The target was Replication factor A protein 3 from Mucoromycotina.

Target sequence: MEKPTPRINSGLRQKYIDKTVRLTGKVVSFTGESALVESSDGGQIIIKTNRDTTWGTSYVELIGRVEKDFTFTEFSSINLGENIDLKLVDKVVEYGQKYPDLFE

Starting binder: MTRKEAIRYIIDQAAHVYIASGGNEIEATEEVKDWLVERYGVSEEKAIKFTKSAFNLFRDGKIKPLKKDLKELLEEMR

The predicted pose of the binder on its target:
């Protein structure tokens, strides 16, 4: 049975290089094959989008891999709508790191 | 699914619902409660207590009430 994919922010990328993770953020721009997403800690991440990715809302949740150059390769995404509190998301990320027994 | 895997899914679902609600705890509590009752057949009372404790962890880092309420919820899932 697979455990839930860890939730990270931009500051945690070093810890999760080459790992599959979950990233919640606000879409800043989208240019076809790449995008810029503001993560829950305010850091902006370059996303290498899936060929068929179309984001219909400002906030998305991404599952993907952190690359050695700190870009993020998207595997899948979920539209989260317009009413997301990134500070709350960052708290969830923070407590997931503090209490890994409950999240990983 | 192991007990440890079940714990991780339950906590992750609570986190997901809370995030997706934009922090609307009234609506989020109802949604997590309904999911727990439907999926695991637990009482509404224990599902609500667990859910509120999980949200308190996410907001304030309060781990001890969550561990207690999670233990009681898991006893109903057998």
């Amino acid at each position: 049975m697979e455990k839930p994919t860890p939730r990270i922010n931009s500051g945690l990328r070093q810890k999760y290089i080459d790992k599959t993770v979950r990233l919640t953020g606000k879409v800043v721009s989208f240019t076809g094959e790449s995008a810029l997403v503001e993560s829950s800690d305010g850091g902006q991440i370059i996303i290498k989008t899936n060929r068929d990715t179309t984001w219909g809302t400002s906030y998305v949740e991404l599952i993907g891999r952190v690359e050695k150059d700190f870009t993020f390769t998207e595997f899948s995404s979920i539209n989260l709508g317009e009413n997301i509190d990134l500070k709350l998301v960052d708290k969830v990320v923070e407590y997931g790191q503090k209490y890994p027994d409950l999240f990983e | 699914m192991t007990r440890k895997e079940a714990i991780r899914y339950i906590i992750d679902q609570a986190a997901h619902v809370y995030i997706a609600s934009g922090g609307n705890e009234i609506e989020a509590t109802e949604e997590v409660k309904d999911w727990l009752v439907e999926r695991y057949g637990v009482s509404e009372e224990k599902a609500i207590k667990f859910t509120k404790s999980a949200f308190n962890l996410f907001r304030d880092g309060k781990i001890k009430p969550l561990k207690k309420d999670l233990k009681e919820l898991l006893e109903e899932m057998r």

All structures and binding effects described here are model predictions, not experimental findings.

The first mutant was Y18V/G61R. The binder's Tyr18, in helix 1, had packed on the target's Leu88, while Gly61, in a loop, grazed the target's Tyr95 and Tyr99. The pair was predicted to be unfavorable for binding. Val18 still reached Leu88 and Arg61 only brushed Tyr95, but the binder lost its packing on the target's Met1. A smaller side chain at 18 or a stiffer loop could have been responsible.

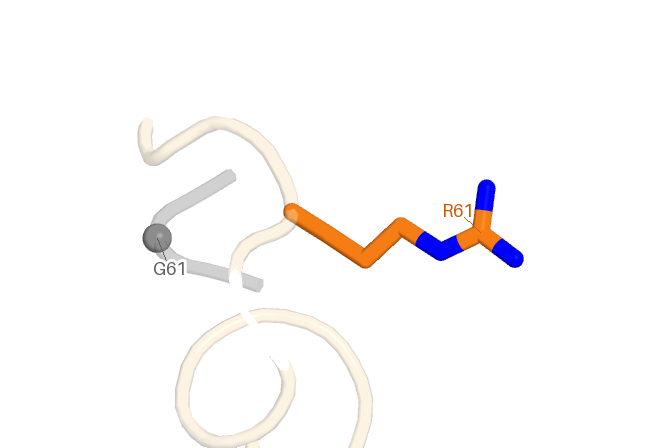
G61R, with the old binder laid onto the new pose and no target residue near enough to draw; close-ups show old side chains gray, new ones orange and target residues blue. Here and below, any dashes link polar atoms that lie close in one sampled model; only those that persist from model to model count as bonds in the text.

D12W/I19W also changed helix 1, where Asp12 formed salt bridges with the target's Arg7 and Arg22, and Ile19 packed on its Val89 and Val92. Introducing both tryptophans brought a steep decline in predicted binding. The mutant could not be placed reliably on the target. Losing the charge pairing and crowding the valines were both plausible causes.

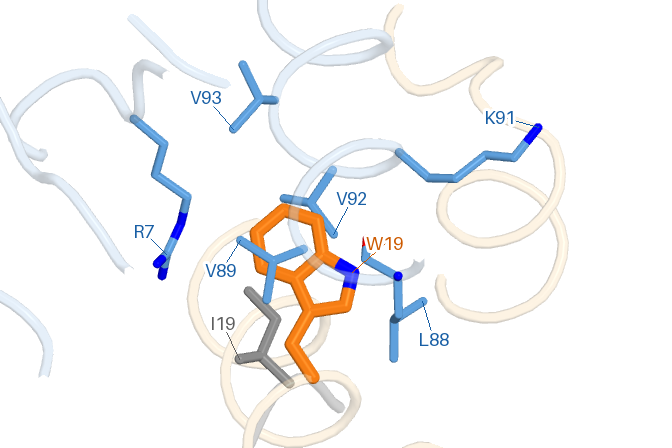
I19W laid onto the parent's pose, with target residues including Val89 and Val92.

In Y9E/S21A, the replaced Tyr9 had rested on the target's Met1, and Ser21 had skimmed its Asn83. The target was predicted to bind this mutant better than the starting design, so it became the parent, the design on which further replacements were made. Glu9 and Ala21 kept the same contacts, leaving the gain unexplained, though alanine generally suits a helix better than serine.

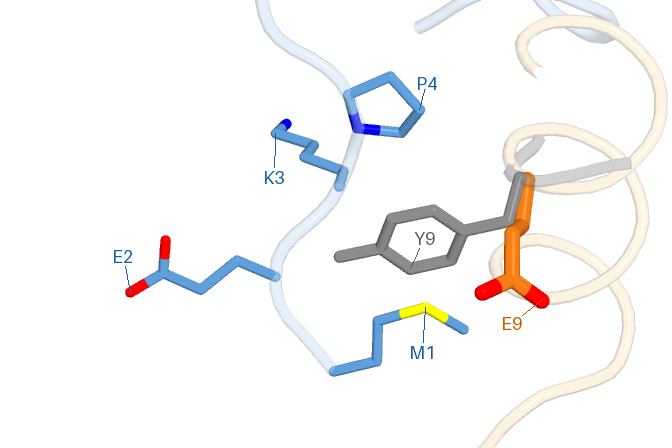
Y9E beside the target's Met1, Glu2, Lys3 and Pro4.

I19M/R59Y replaced the isoleucine on the target's two valines and a helix 3 arginine lying just within reach of its Lys91. The computed result was a loss in binding relative to the parent. Met19 kept both valines and gained a backbone hydrogen bond to the target's Asp85. Both new residues packed on the target's Leu88, while the binder's Tyr18 lost it, so the added contacts may have displaced a better one.

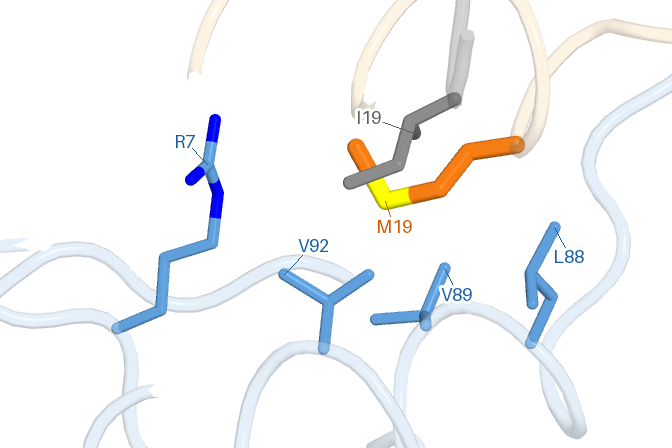
I19M with the target's Arg7, Leu88, Val89 and Val92.

H16L/R59E paired that same arginine with His16 in helix 1, which lightly touched the target's Arg7 and Glu61. After these replacements, the binder was expected to bind much more loosely. Neither new residue made more than glancing contact. Leucine may have been ill suited to its charged neighbors, or glutamate repelled by the target's nearby Asp85.

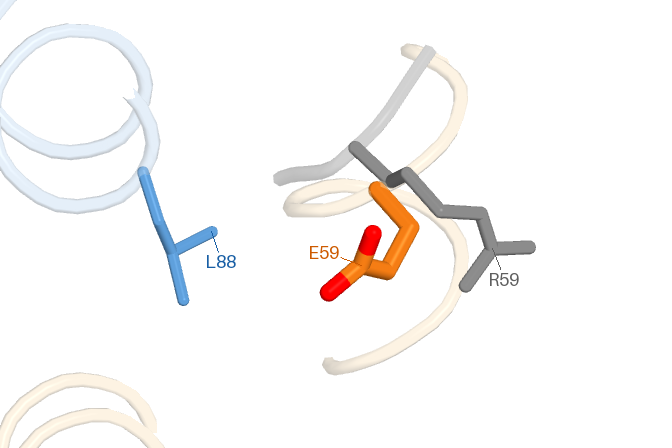
R59E near the target's Leu88.

Next came R8Y/I11V in helix 1. Arg8 had packed on the target's Pro4, Phe103 and Glu104, hydrogen bonding to the Glu104 backbone but sitting near the like-charged Lys3. Ile11 had packed on Phe103. The combination was modelled as unfavorable for binding. Both new residues kept the packing, but the hydrogen bond went, and the shorter valine perhaps covered Phe103 less well.

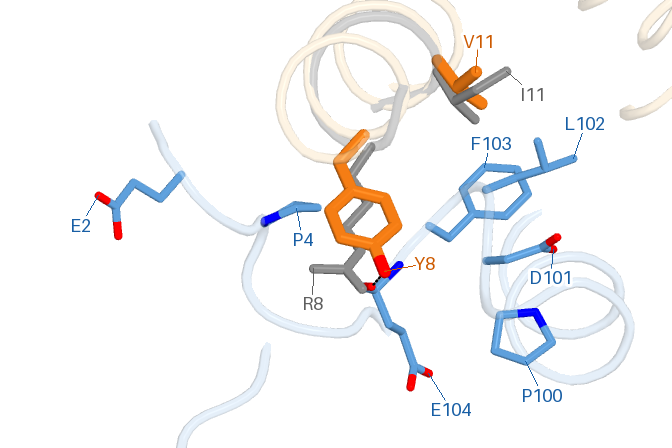
R8Y and I11V with target residues including Pro4, Phe103 and Glu104.

I63L altered a helix 4 residue lying against the target's Tyr99. It produced essentially no shift in predicted binding, and the parent stayed. Leu63 packed on the same ring, suggesting that the side chain's branching mattered little.

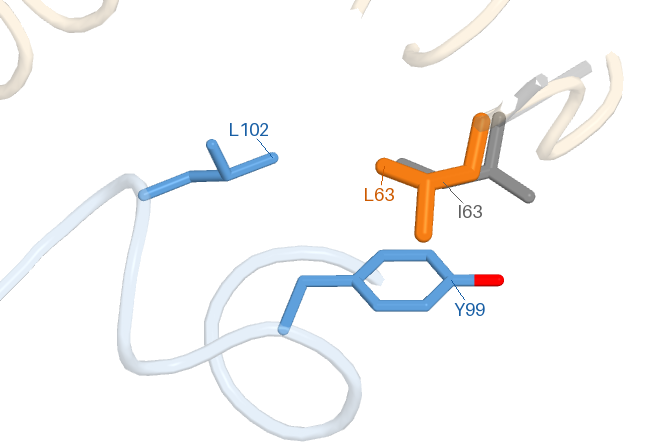
I63L beside the target's Tyr99 and Leu102.

E9Q removed the charge from the residue resting on the target's Met1. The target was expected to be bound about as well as by the parent, which was retained. Gln9 kept that contact, so the negative charge was probably not behind the earlier gain.

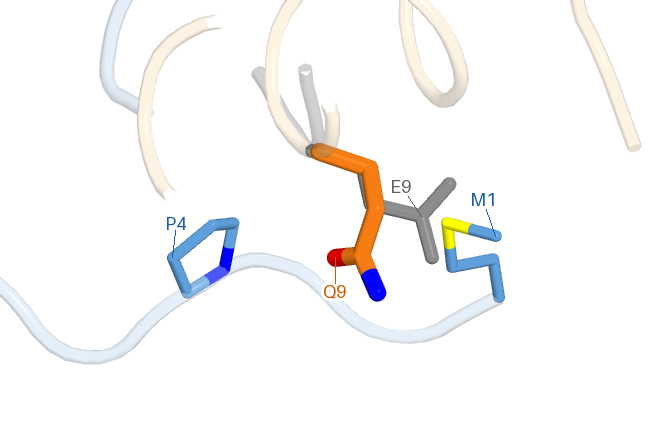
E9Q with the target's Met1 and Pro4.

G22I/L57F changed a loop glycine that grazed the target's Asn83 and a helix 3 leucine that packed on its Tyr99. Predicted binding showed a large loss relative to the parent. Yet Ile22 now packed on Asn83, and Phe57 reached the target's Tyr95, Tyr99, Leu102 and Phe103. These richer contacts did not explain the result.

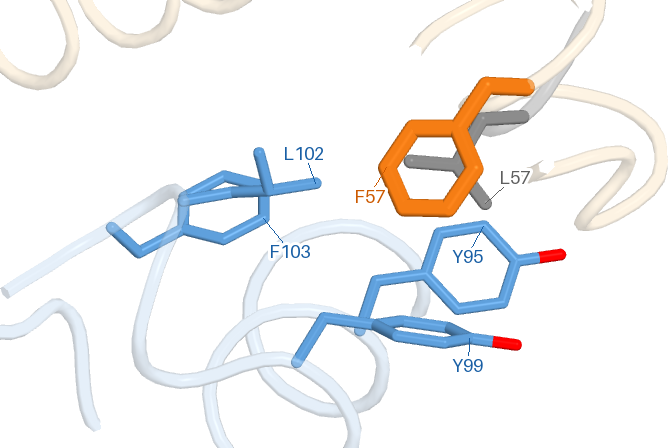
L57F among the target's Tyr95, Tyr99, Leu102 and Phe103.

L57F was then tried alone, again replacing the leucine on the target's Tyr99. The binder was now predicted to bind tighter, and this mutant became the parent. Phe57 met the same cluster, where its broad ring probably covered more hydrophobic surface, although the binder's Arg8 lost its hydrogen bond to the target's Glu104. This pointed to G22I as the previous liability, perhaps because the loop needed a backbone shape that glycine adopts easily and isoleucine resists.

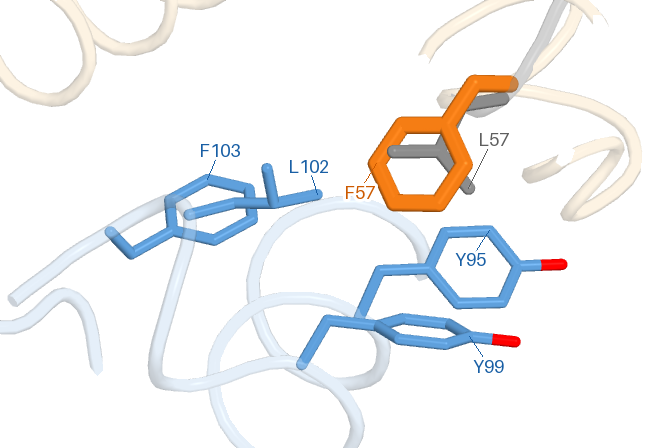
L57F alone, with the target's Tyr95, Tyr99, Leu102 and Phe103.

A15S/A20P replaced two helix 1 alanines, the first lightly touching the target's Arg7 and Val92, the second its Ile84. The pair was computed to be highly unfavorable for binding. Both new residues remained marginal contacts, and although backbone hydrogen bonds appeared elsewhere, the binder's Asp12 lost its salt bridge to Arg7. Proline may have distorted the helix, and serine was possibly too polar beside Val92.

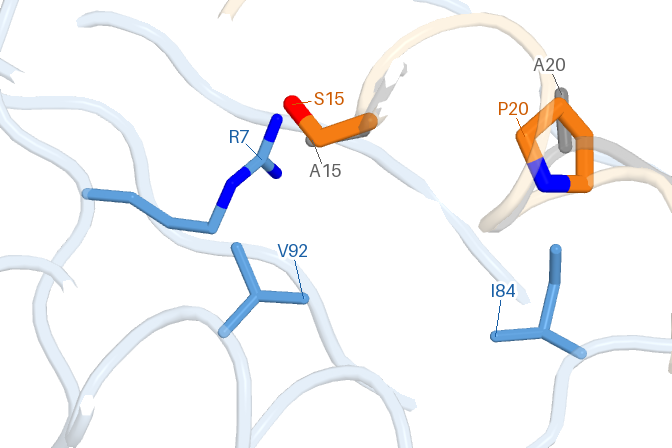
A20P and A15S with the target's Arg7, Ile84 and Val92.

In R8P/K67R, the outgoing Arg8 had packed on the target's Pro4, Phe103 and Glu104 and by now hydrogen bonded to its Glu2 backbone. Lys67, in helix 4, had no steady partner. Introducing the pair improved predicted binding, making this the new parent. Pro8 kept the packing, and Arg67 formed a salt bridge with the target's Asp101. The binder's Ile11 and Ala15 also settled onto the target's Leu102 and Val92, respectively. Closer seating of helix 1 or the new charge pair could have helped, but neither replacement was tested alone.

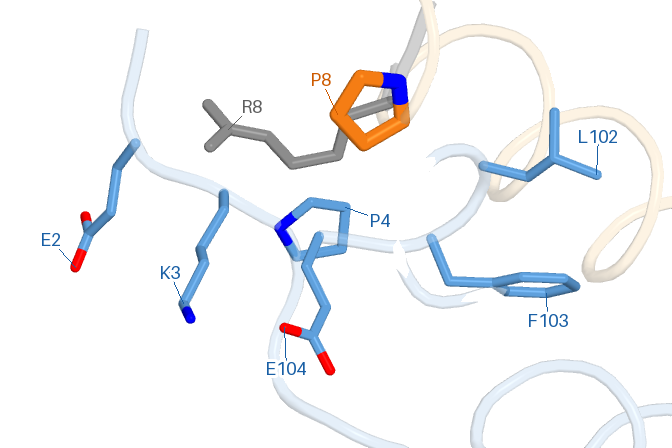
R8P with target residues including Pro4, Phe103 and Glu104.

F58W enlarged the helix 3 ring that sat on the target's Val92. The target was predicted to be bound worse than by the parent. Trp58 added the target's Tyr95, but the binder's Gly61 lost a backbone hydrogen bond to that residue. Its Ile11 also left the target's Leu102, and its Phe57 left Phe103. The larger ring probably wedged its neighbors away.

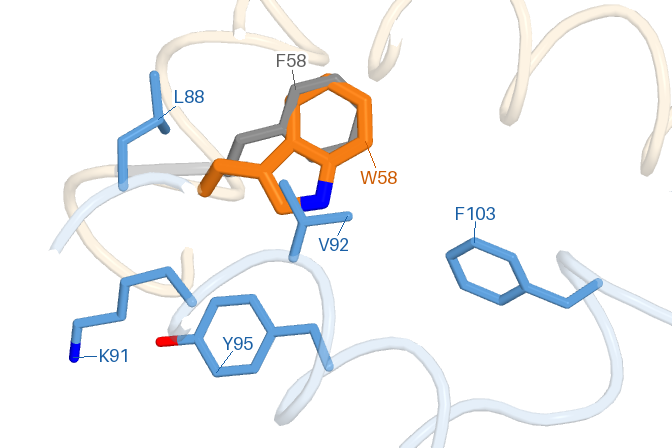
F58W with target residues including Val92, Tyr95 and Phe103.

R59K/R67Y replaced two arginines that, in this parent, formed salt bridges with the target's Asp85 and Asp101, respectively. Modelled binding was roughly at parity with the parent, which stayed. Lys59 only brushed the target's Lys91 and Tyr95, while Tyr67 hydrogen bonded to Asp101 and packed on Leu102. Either the salt bridges contributed little or the tyrosine made up for them.

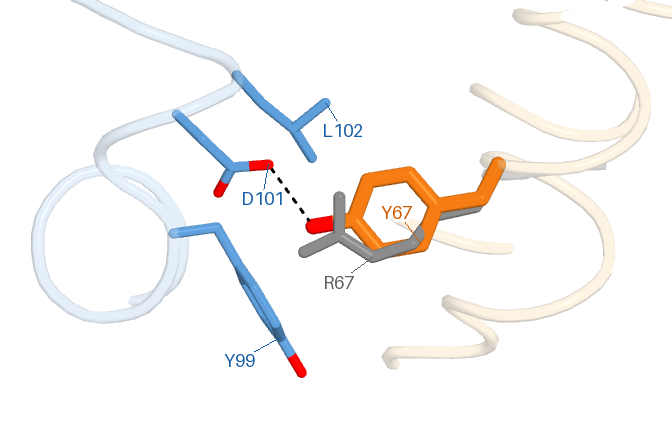
R67Y beside the target's Tyr99, Asp101 and Leu102.

E9D/F58G shortened the glutamate on the target's Met1 and removed the ring on its Val92. Afterward, the binder was expected to bind far more loosely. Asp9 had no stable contact and Gly58 scarcely reached the target's Tyr95, while the binder's Phe57 lost Phe103 and Gly61 lost its hydrogen bond. A hydrophobic cavity and a weakened helix at 58 seemed the likelier cause, though Asp9 may have contributed.

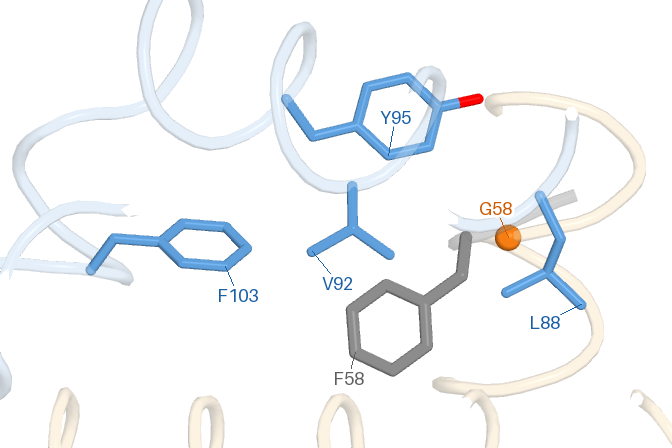
F58G with the target's Leu88, Val92, Tyr95 and Phe103.

E9K/R59F reversed the charge beside the target's Met1 and replaced the arginine paired with its Asp85. The combination was predicted to be about neutral for binding and was not kept. Lys9 merely grazed the target's Glu2 and Pro4, and Phe59 its Lys91 and Tyr95. Neither of the original contacts appeared essential.

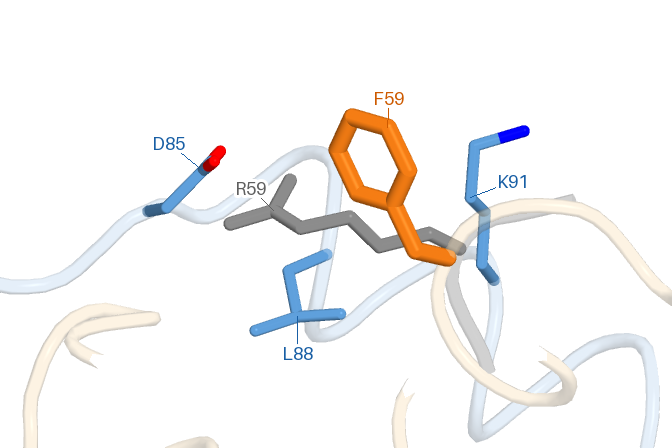
R59F near the target's Asp85, Leu88 and Lys91.

F57L/F58I exchanged both helix 3 rings, one in the cluster around the target's Tyr99 and the other on its Val92. This gave no appreciable shift in computed binding, so the parent remained. Leu57 held only the target's Tyr95 and Tyr99, and Gly61's hydrogen bond disappeared, but Ile58 packed on both Leu88 and Val92. Since phenylalanine at 57 had helped on its own, Ile58 may have offset its removal.

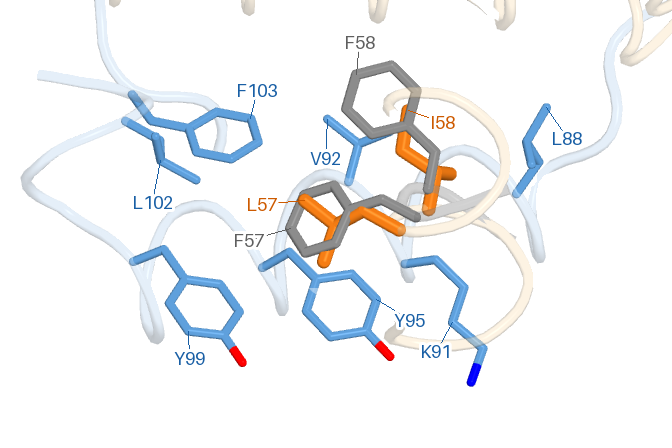
F57L and F58I with target residues including Leu88, Val92, Tyr95 and Tyr99.

I7F changed a helix 1 residue packed on the target's Leu102. The target was expected to be bound less well than by the parent. Phe7 still met Leu102, but the binder's Pro8 lost the target's Phe103, suggesting that the extra bulk had nudged the helix away.

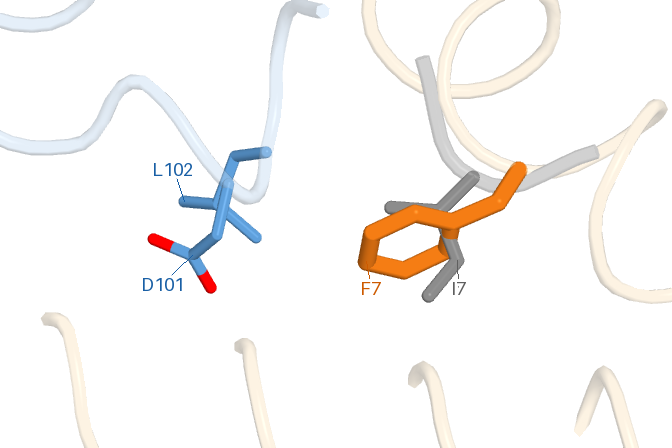
I7F beside the target's Asp101 and Leu102.

E5F/I63E replaced a helix 1 glutamate that skimmed the target's Met1 and the isoleucine on its Tyr99. Predicted binding was about level with the parent, and the pair was not adopted. Phe5 packed on the target's Glu2 and Lys3, while Glu63 kept its packing on Tyr99 and added a hydrogen bond to it. These sites may have been exposed enough to accept either kind of chemistry.

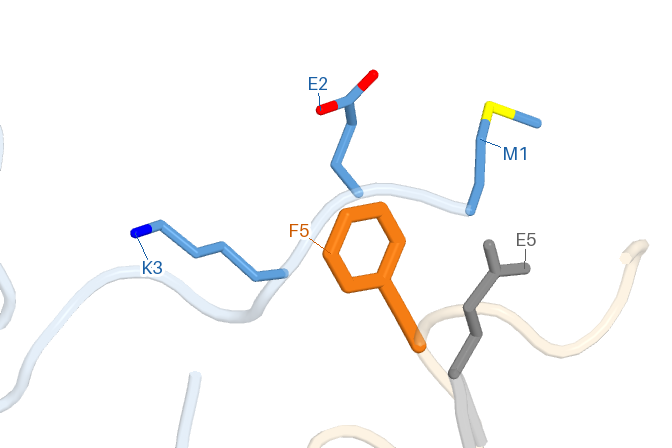
E5F with the target's Met1, Glu2 and Lys3.

The best design overall was therefore the parent carrying R8P/Y9E/S21A/L57F/K67R. It had a confidently modelled interface and was predicted to bind far better than the starting design.

Final binder: MTRKEAIPEIIDQAAHVYIAAGGNEIEATEEVKDWLVERYGVSEEKAIKFTKSAFNFFRDGKIKPLRKDLKELLEEMR

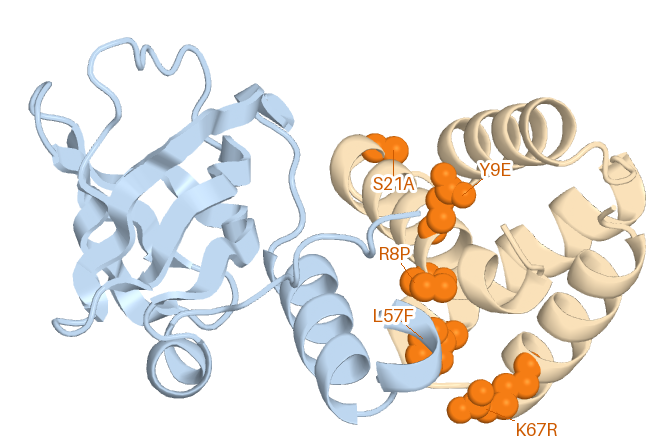
The final complex, with the target pale blue, the binder pale orange and side chains that differ from the start as orange spheres.

The predictions favored well-fitted hydrophobic side chains against the target's Leu88, Val89, Val92, Tyr95, Tyr99, Leu102 and Phe103. On the binder, phenylalanine at 57 gave the only gain traced to a single replacement. Position 58 suited phenylalanine, or isoleucine alongside Leu57. Helix 1 completed the surface with isoleucines at 7, 11 and 19, Ala15 and Tyr18, and its Asp12 paired with the target's Arg7 and Arg22. Pro8 and Arg67 were favored together, while binder positions 5, 9, 59 and 63 accepted varied side chains in at least some combinations.

The predictions argued against extra bulk at binder positions 7 and 58 and against isoleucine in place of Gly22. Tryptophans at 12 and 19, Leu16 with Glu59, Ser15 with Pro20, and Asp9 with Gly58 all fared very poorly as pairs. Added contacts were no guarantee of better predicted binding, especially when neighboring residues lost theirs.